Q: The target is the ribosomal silencing factor RsfS from a Tissierellia bacterium: MNSNDIARLMMKKLKERQGEDLLAYDISTASLGADVLVIATGRNTRHASALADELAELGRDSGLTLASREGRASGGWILLDFESIIVNVLDPQNRDYYALERLWKEYPLLDESSQY

The starting binder is a nanobody: QVQLVESGGGLAQAGGSLRLSCAASGRAFSRYFMAWFRQPPGKEREFVAAGNWNGSITYYADSVKGRFTISRDNAKNTVYLQMNSLKPEDTAVYYCAAGSFYGPEDADDYSYWGQGTQVTVSS

This is the structural model for those sequences.
Amino acid sequence: MNSNDIARLMMKKLKERQGEDLLAYDISTASLGADVLVIATGRNTRHASALADELAELGRDSGLTLASREGRASGGWILLDFESIIVNVLDPQNRDYYALERLWKEYPLLDESSQY
Amino acid sequence: QVQLVESGGGLAQAGGSLRLSCAASGRAFSRYFMAWFRQPPGKEREFVAAGNWNGSITYYADSVKGRFTISRDNAKNTVYLQMNSLKPEDTAVYYCAAGSFYGPEDADDYSYWGQGTQVTVSS
């Protein structure tokens, strides 16, 4: 399974677990050493953590190395670095304030369906 | 697993210039938010400057705006701090830091730190 296929599984899992505002960007051309950047919103900090836990398990089960899991010190933003895939899970307040998609808007979405 | 090593510190006269370098090793340097912090003698560590992975977004403490410039060269895994119009109050140990989060001024958001390089500015 390539990075795009695994990211699509992550997006499906996120939807099943009621993650919101789900985006997956093809960042293979950004020279970052990663192929996909995933952004998701949990209902609150606890739900964001639970979503991140699910994705950490899915990434490992799919054969990815979880190089790091980082939490913002103030809470409400978790980053999972699978090397080829970078996942950001935020609570609604941090999602709205930081608007990460503005940093990545010049890169294509992985599929049109990833715009959920 | 990022290691950071600062260099380029030293003694300068007021009004002079120095350029600090921070060499990074480890995976995925290019995806980090990079920052400079400093600790003046007898004071708490304070934010100086930060930039995102491609330099399109930069932040500066008010005390250094217009005098200091952060830049980076991802091909060389290096971040720089150009310090112009130096003042005695710029005297500090300067630290390079790397983190994954957007929100540059909080030291707690940076996971990796260098050992520091001393900058001393005499009047």

Where do they meet?

A: The site spans target strand residues including Glu70, Trp77, Leu79, Asp81 and Ile86, loop residues around Leu32 and Arg72, and helix residues Leu100, Leu103 and Trp104. The nanobody reaches it through all three CDR loops. Numbering is sequential along each chain, with no antibody scheme. All structures and binding effects here are computed predictions, not experimental findings.

Q: What does Phe101→Arg do in CDR3?

A: It is predicted to be very damaging. Phe101 rests against target Glu70, Gly71, Arg72, Trp77 and Leu79, whereas the variant has no reliable pose. A charged group probably suits the greasy Trp77 and Leu79 surface poorly.

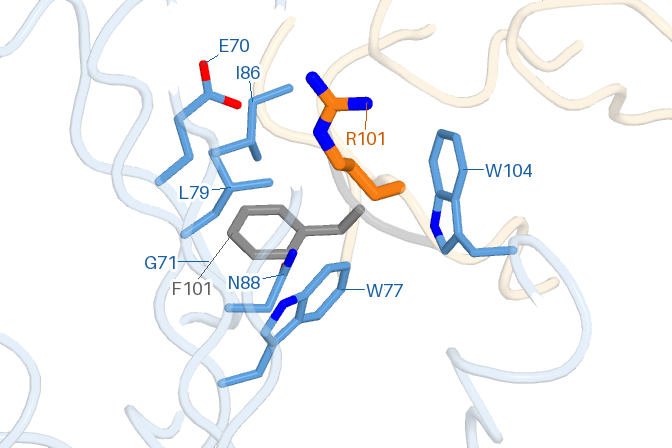
Phe101→Arg near target Glu70, Trp77 and Leu79, with the old side chain gray, the new one orange and target residues blue. Dashes in these pictures mark polar contacts in a single prediction; only those that persist from model to model count as bonds in the text.

Q: What about Trp53→Met in CDR2, with Asp108→Ile and Asp109→Val in CDR3?

A: This variant is predicted to bind worse, and its placement is uncertain. It gives up the broad ring lying against target Ala30, Leu32 and Trp104, along with Asp109's salt bridge to target Arg72. Either loss could matter; Asp108 only grazes the target.

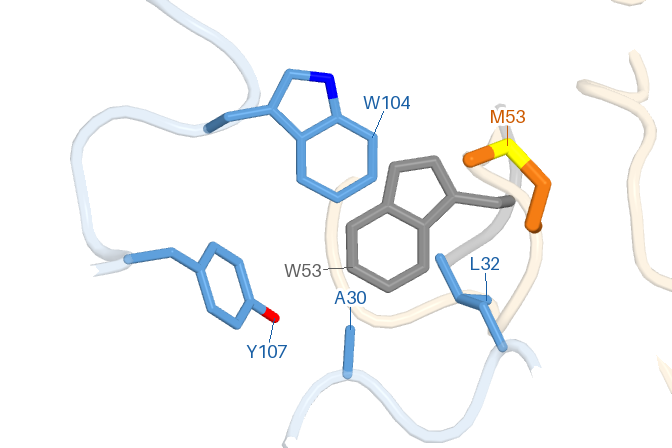
Trp53→Met with target Ala30, Leu32 and Trp104.

Q: And Arg31→Lys in CDR1?

A: That is predicted to destabilize the complex, leaving no dependable pose. Arg31 forms a salt bridge with target Asp81, hydrogen-bonds to the Leu32 backbone and leans on Leu32 and Ile86. Lysine keeps the charge, so arginine's reach and spread of hydrogen-bond donors seem to count.

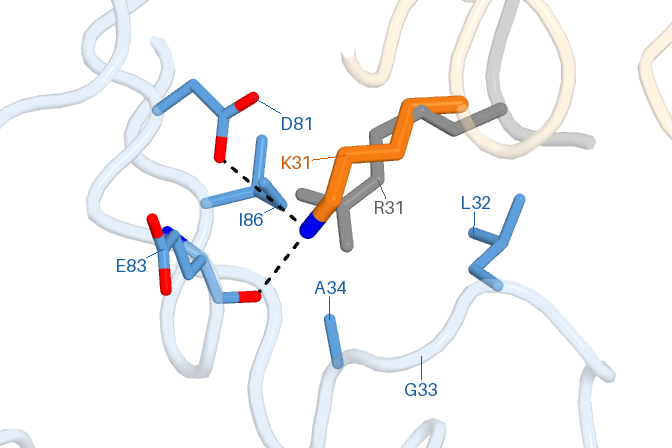
Arg31→Lys with target Leu32, Asp81 and Ile86.

Q: How do Arg27→Pro in CDR1, and Phe101→Tyr and Ser111→Gly in CDR3, fare together?

A: They are predicted to bind much worse, with no trustworthy pose. Arg27 only brushes target Glu83, as Ser111 does Glu70. Tyrosine adds a hydroxyl to a closely packed ring, while proline and glycine alter backbone flexibility, so the cause is unclear.

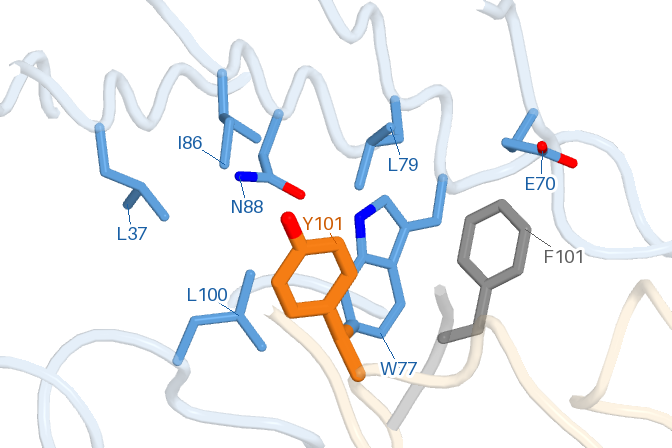
Phe101→Tyr with target Glu70, Trp77, Leu79 and Asn88.

Q: What comes of Asp108→Trp alone?

A: It is predicted to be strongly damaging, and the binder's position is unresolved. Asp108's faint contact with target Ala73 doesn't explain this. Losing an acid may disturb CDR3 itself.

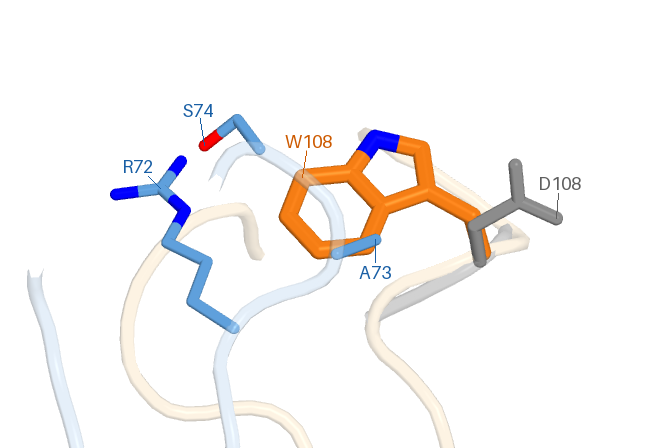
Asp108→Trp, overlaid on the earlier design's pose, with target Arg72, Ala73 and Ser74.

Q: And Arg31→Tyr with Asn52→Gln in CDR2?

A: The pair is predicted to bind worse, without a settled pose. Neutral tyrosine cannot replace the salt bridge to target Asp81. Asn52 has no lasting target contact, though it could support its own loop.

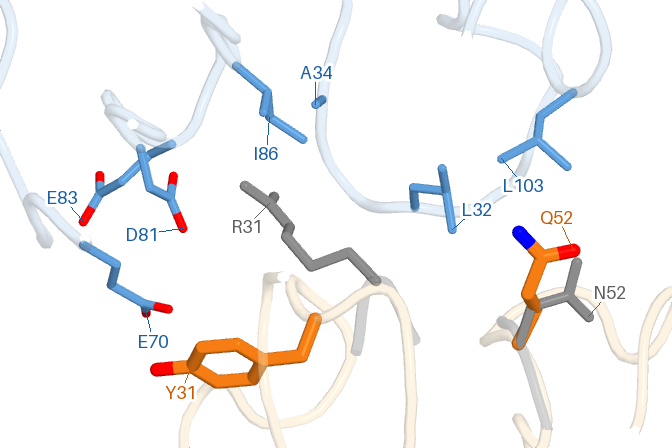
Arg31→Tyr and Asn52→Gln, overlaid on the earlier design's pose, with target Leu32, Asp81 and Leu103.

Q: What about Ser30→Gln and Phe33→Ala in CDR1, with Gly99→Arg in CDR3?

A: These are predicted to be advantageous, and the variant becomes the best design so far. Gly99 has no steady contact, but Arg99 forms a salt bridge with target Glu70, a plausible source of the gain. Position 30 still skims target Leu32, and position 33 stays clear. The pose also shifts: the backbone of binder Ser100 hydrogen-bonds to Glu70, and Phe101 moves toward target Leu32 and Ile86.

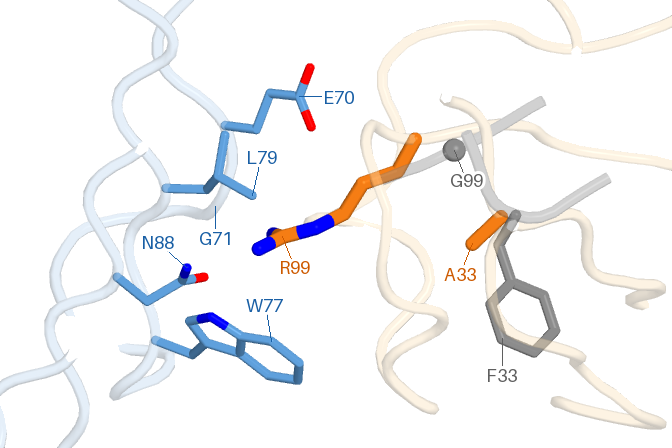
Gly99→Arg and Phe33→Ala with target Glu70, Trp77 and Leu79.

Q: From there, what do Arg31→Asn, Arg99→Tyr and Phe101→Met do?

A: They are predicted to destabilize the complex greatly, and no convincing pose emerges. The arginines that pair with target Asp81 and Glu70 both go, which probably matters more than exchanging one hydrophobic side chain for another at 101.

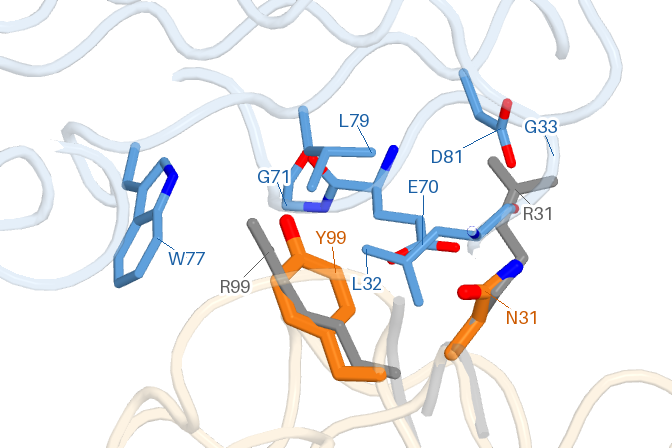
Arg31→Asn and Arg99→Tyr, overlaid on the earlier design's pose, with target Leu32, Glu70 and Asp81.

Q: And Phe101→Val with Pro104→Ile in CDR3?

A: This variant is predicted to bind better, so both mutations carry forward. Val101 keeps the contacts with target Leu32 and Ile86 and adds Trp104, while binder Ile104 sits against target Trp77 as proline does. The pose shifts, and Ser100 trades one hydrogen bond to target Glu70 for one to Asp81. A compact hydrophobic residue may fit this patch well, though removing proline could also help the loop settle.

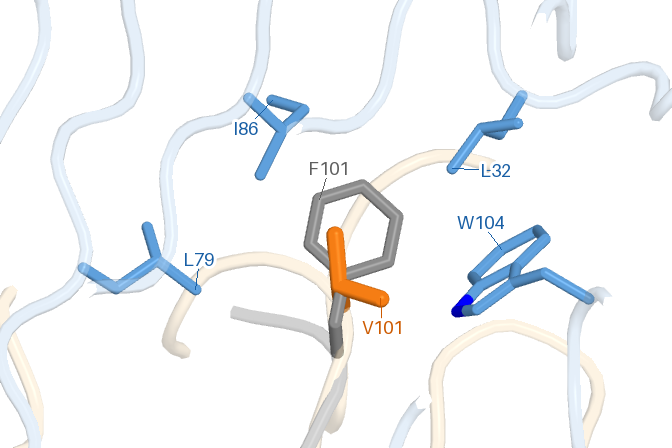
Phe101→Val with target Leu32, Ile86 and Trp104.

Q: What follows from Ala28→Gly in CDR1 and Gly103→Val in CDR3?

A: Together they are predicted to stabilize the complex, giving a new best design so far. The contacts don't say why: neither position touches the target steadily before or after, and binder Tyr102 loses its contact with target Leu103. Loop shape may be responsible.

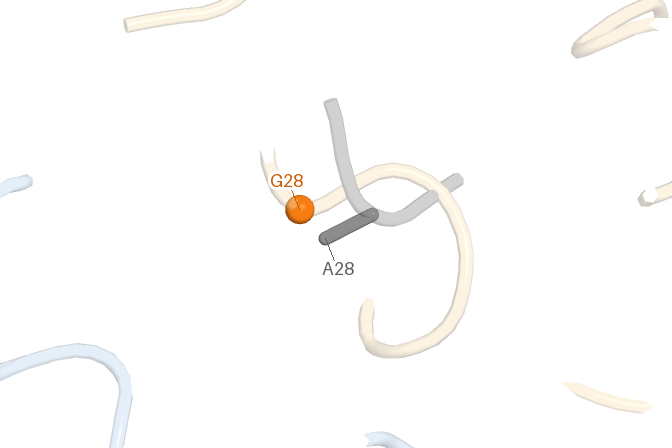
Ala28→Gly, with no target residue near enough to draw.

Q: How about Arg31→Val with Ser100→Ala?

A: That is predicted to be highly damaging. Val31 hardly reaches the target and cannot form a salt bridge with Asp81. Ala100 keeps the backbone hydrogen bond to target Glu70 but lacks the hydroxyl that bonds to Asp81. That acid loses both partners, and Arg99's salt bridge to Glu70 disappears too.

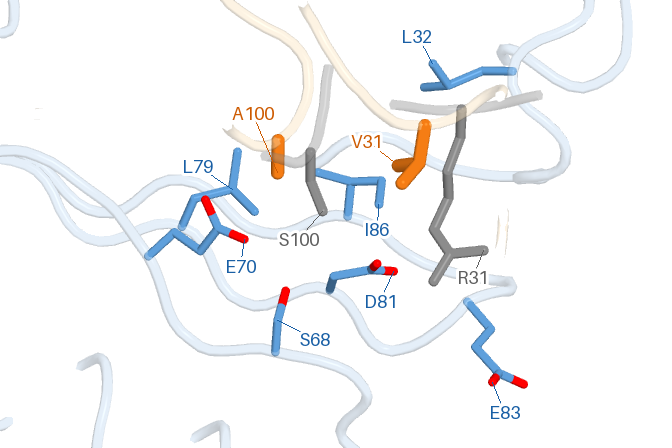
Ser100→Ala and Arg31→Val with target Glu70, Leu79 and Asp81.

Q: And Arg99→Lys, Ser100→Gly and Val101→Pro?

A: The trio is predicted to bind far worse, with no reliable placement. It replaces a stretch that engages target Glu70, Asp81, Ile86 and Trp104. Lysine retains the charge, but glycine loses the hydroxyl, and a glycine-proline pair could reshape the loop.

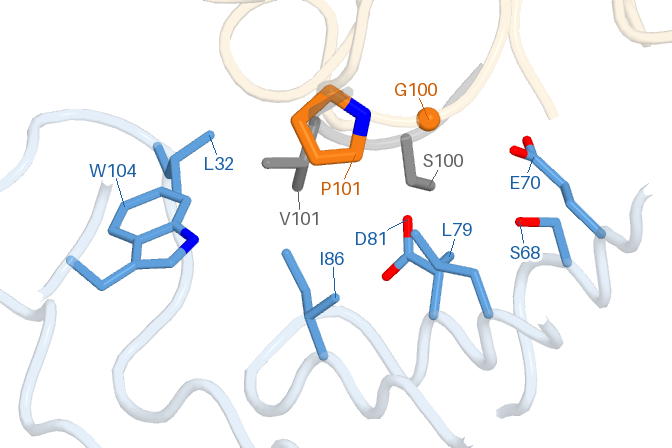
Ser100→Gly and Val101→Pro with target Glu70, Asp81, Ile86 and Trp104.

Q: What does Gly55→Glu do in CDR2?

A: It is predicted to be advantageous and joins the best design so far. Neither residue makes a steady target contact, so the interface offers no explanation. An effect on CDR2's shape is one possibility.

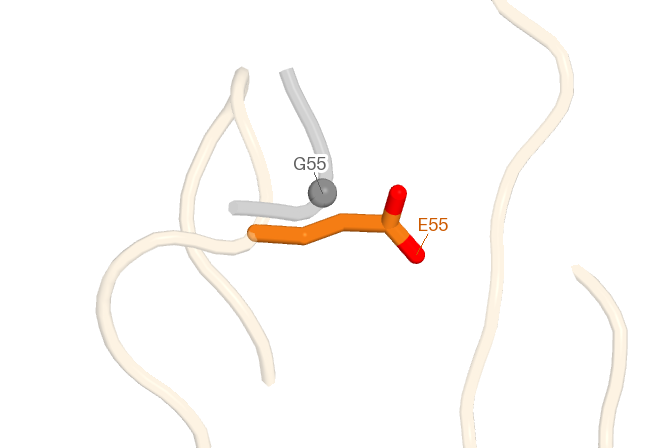
Gly55→Glu, with no target residue in drawing range.

Q: What about Arg99→Phe, Ser100→Tyr and Ile104→Lys?

A: These are predicted to destabilize the complex severely. Phe99 lies against target Trp77 instead of pairing with Glu70. Tyr100 still hydrogen-bonds to target Asp81 but loses the backbone bond to Glu70, and Lys104 leaves Trp77 for target Tyr98. In the shifted pose, Arg31's new hydrogen bonds apparently cannot compensate.

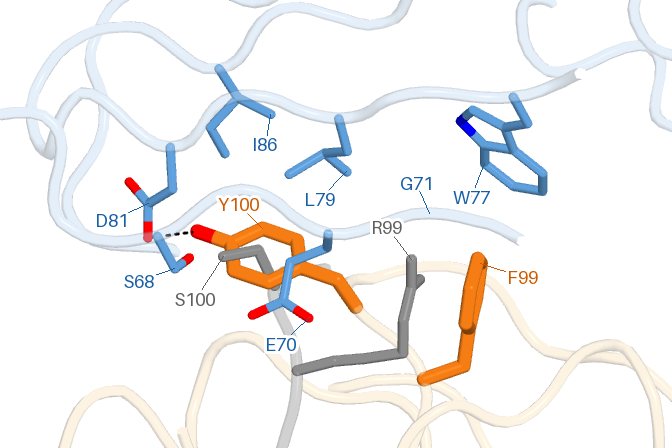
Ser100→Tyr and Arg99→Phe with target Glu70, Trp77 and Asp81.

Q: And Tyr102→Trp with Tyr112→Ser, both in CDR3?

A: The variant is predicted to bind much worse. Tyr102 nestles among target Leu37, Trp77, Leu79 and Leu100 and hydrogen-bonds to Trp104. Tryptophan touches more of this pocket but loses that bond, while Ser112 drops tyrosine's hydrogen bond to the target Ala67 backbone. Binder Trp53 and Val101 also lose contacts, perhaps because the larger ring displaces them.

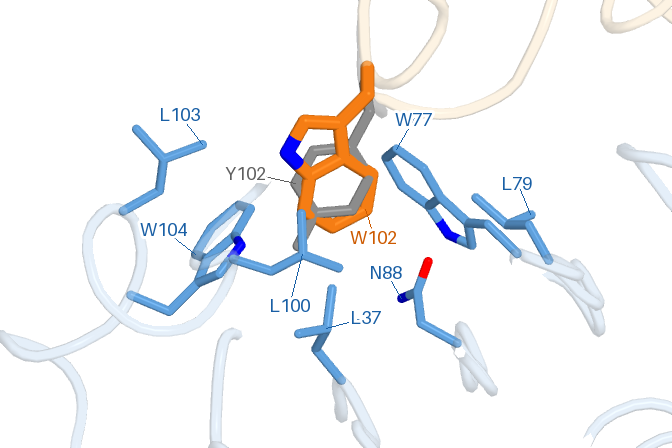
Tyr102→Trp with target Leu37, Trp77, Leu79, Leu100 and Trp104.

Q: How does Ser111→Asn fare?

A: It is predicted to be damaging. Ser111 hydrogen-bonds to target Glu70, whereas asparagine bonds to the target Arg69 backbone instead. Binder Gln1 also leaves target Ala67. Although Ser100 gains a bond to Glu70, the short hydroxyl at 111 seems the better fit.

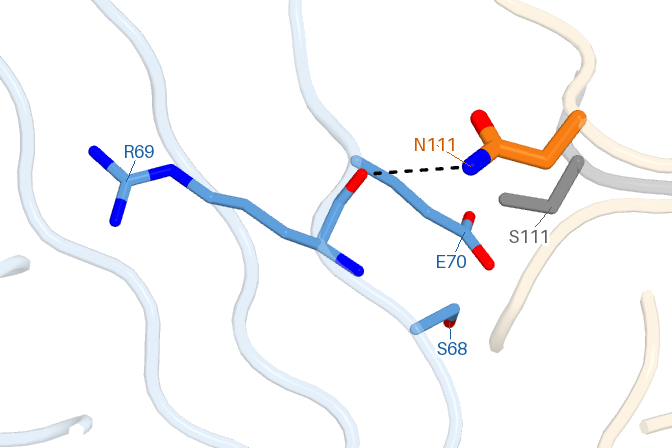
Ser111→Asn with target Ser68, Arg69 and Glu70.

Q: What of Gln30→Ser, Arg99→Trp and Ser100→Ala?

A: They are predicted to bind far worse. Trp99 spreads over target Glu70, Gly71, Trp77 and Leu79 but makes no salt bridge. Ala100 loses the hydrogen bonds to Glu70 and Asp81, and Ser30 only grazes target Leu32. Extra packing seems a poor substitute for pairing those acids.

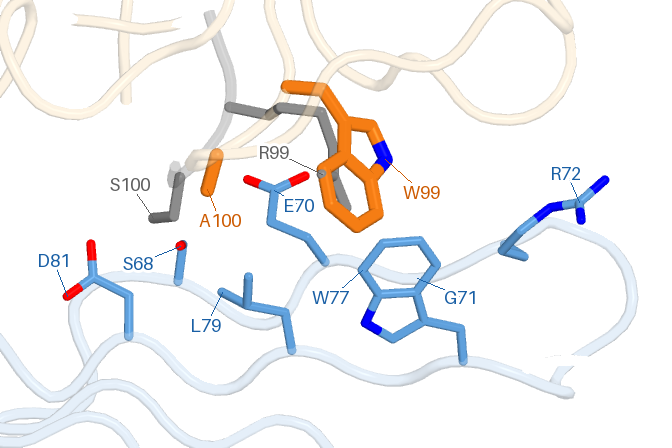
Arg99→Trp and Ser100→Ala with target Glu70, Trp77, Leu79 and Asp81.

Q: And Arg31→Ile with Ile104→Leu?

A: This pair is predicted to be very damaging. Ile31 keeps contact with target Leu32 but loses Asp81 and Glu83, and binder Arg27's salt bridge to Glu83 goes too. Leu104 retains target Trp77 and adds Arg72 and Tyr98, making the missing arginine the likelier cause.

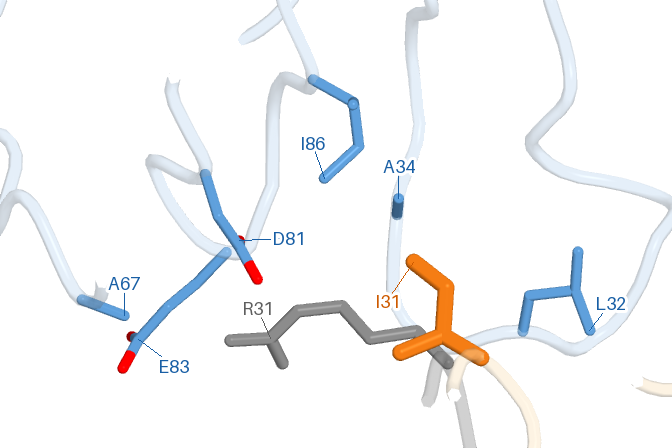
Arg31→Ile with target Leu32, Asp81 and Glu83.

Q: Which design is best overall?

A: The one carrying Ala28→Gly, Ser30→Gln, Phe33→Ala, Gly55→Glu, Gly99→Arg, Phe101→Val, Gly103→Val and Pro104→Ile. It is predicted to bind far better than the start, with a confidently modelled interface.

Its sequence is: QVQLVESGGGLAQAGGSLRLSCAASGRGFQRYAMAWFRQPPGKEREFVAAGNWNESITYYADSVKGRFTISRDNAKNTVYLQMNSLKPEDTAVYYCAARSVYVIEDADDYSYWGQGTQVTVSS

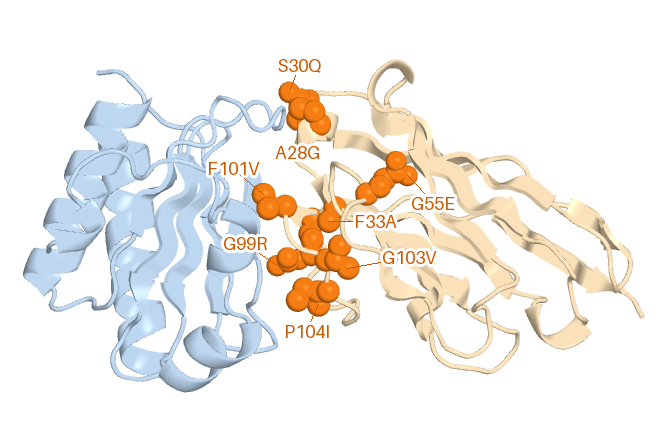
The whole final complex, with the target pale blue, the binder pale orange and side chains that differ from the start as orange spheres.

Q: What does this target want from a binder?

A: The predictions favor polar partners for its acids alongside well-fitted hydrophobic packing. Binder Arg31 and Ser100 engage target Asp81, Arg99 and Ser111 engage Glu70, and Arg27 pairs with Glu83. On the hydrophobic surface, they favor binder Trp53 against target Leu32, Leu103 and Trp104, a compact Val101 by Ile86, Tyr102 in the Leu37, Trp77 and Leu79 pocket, and Ile104 against Trp77.

They disfavor replacing Arg31, even with lysine, and placing arginine at 101, tryptophan at 108 or asparagine at 111. Variants that replace Arg99, Ser100 or Tyr102 also fare poorly, though always alongside other mutations. Larger side chains that add contacts at the cost of salt bridges or hydrogen bonds appear best avoided.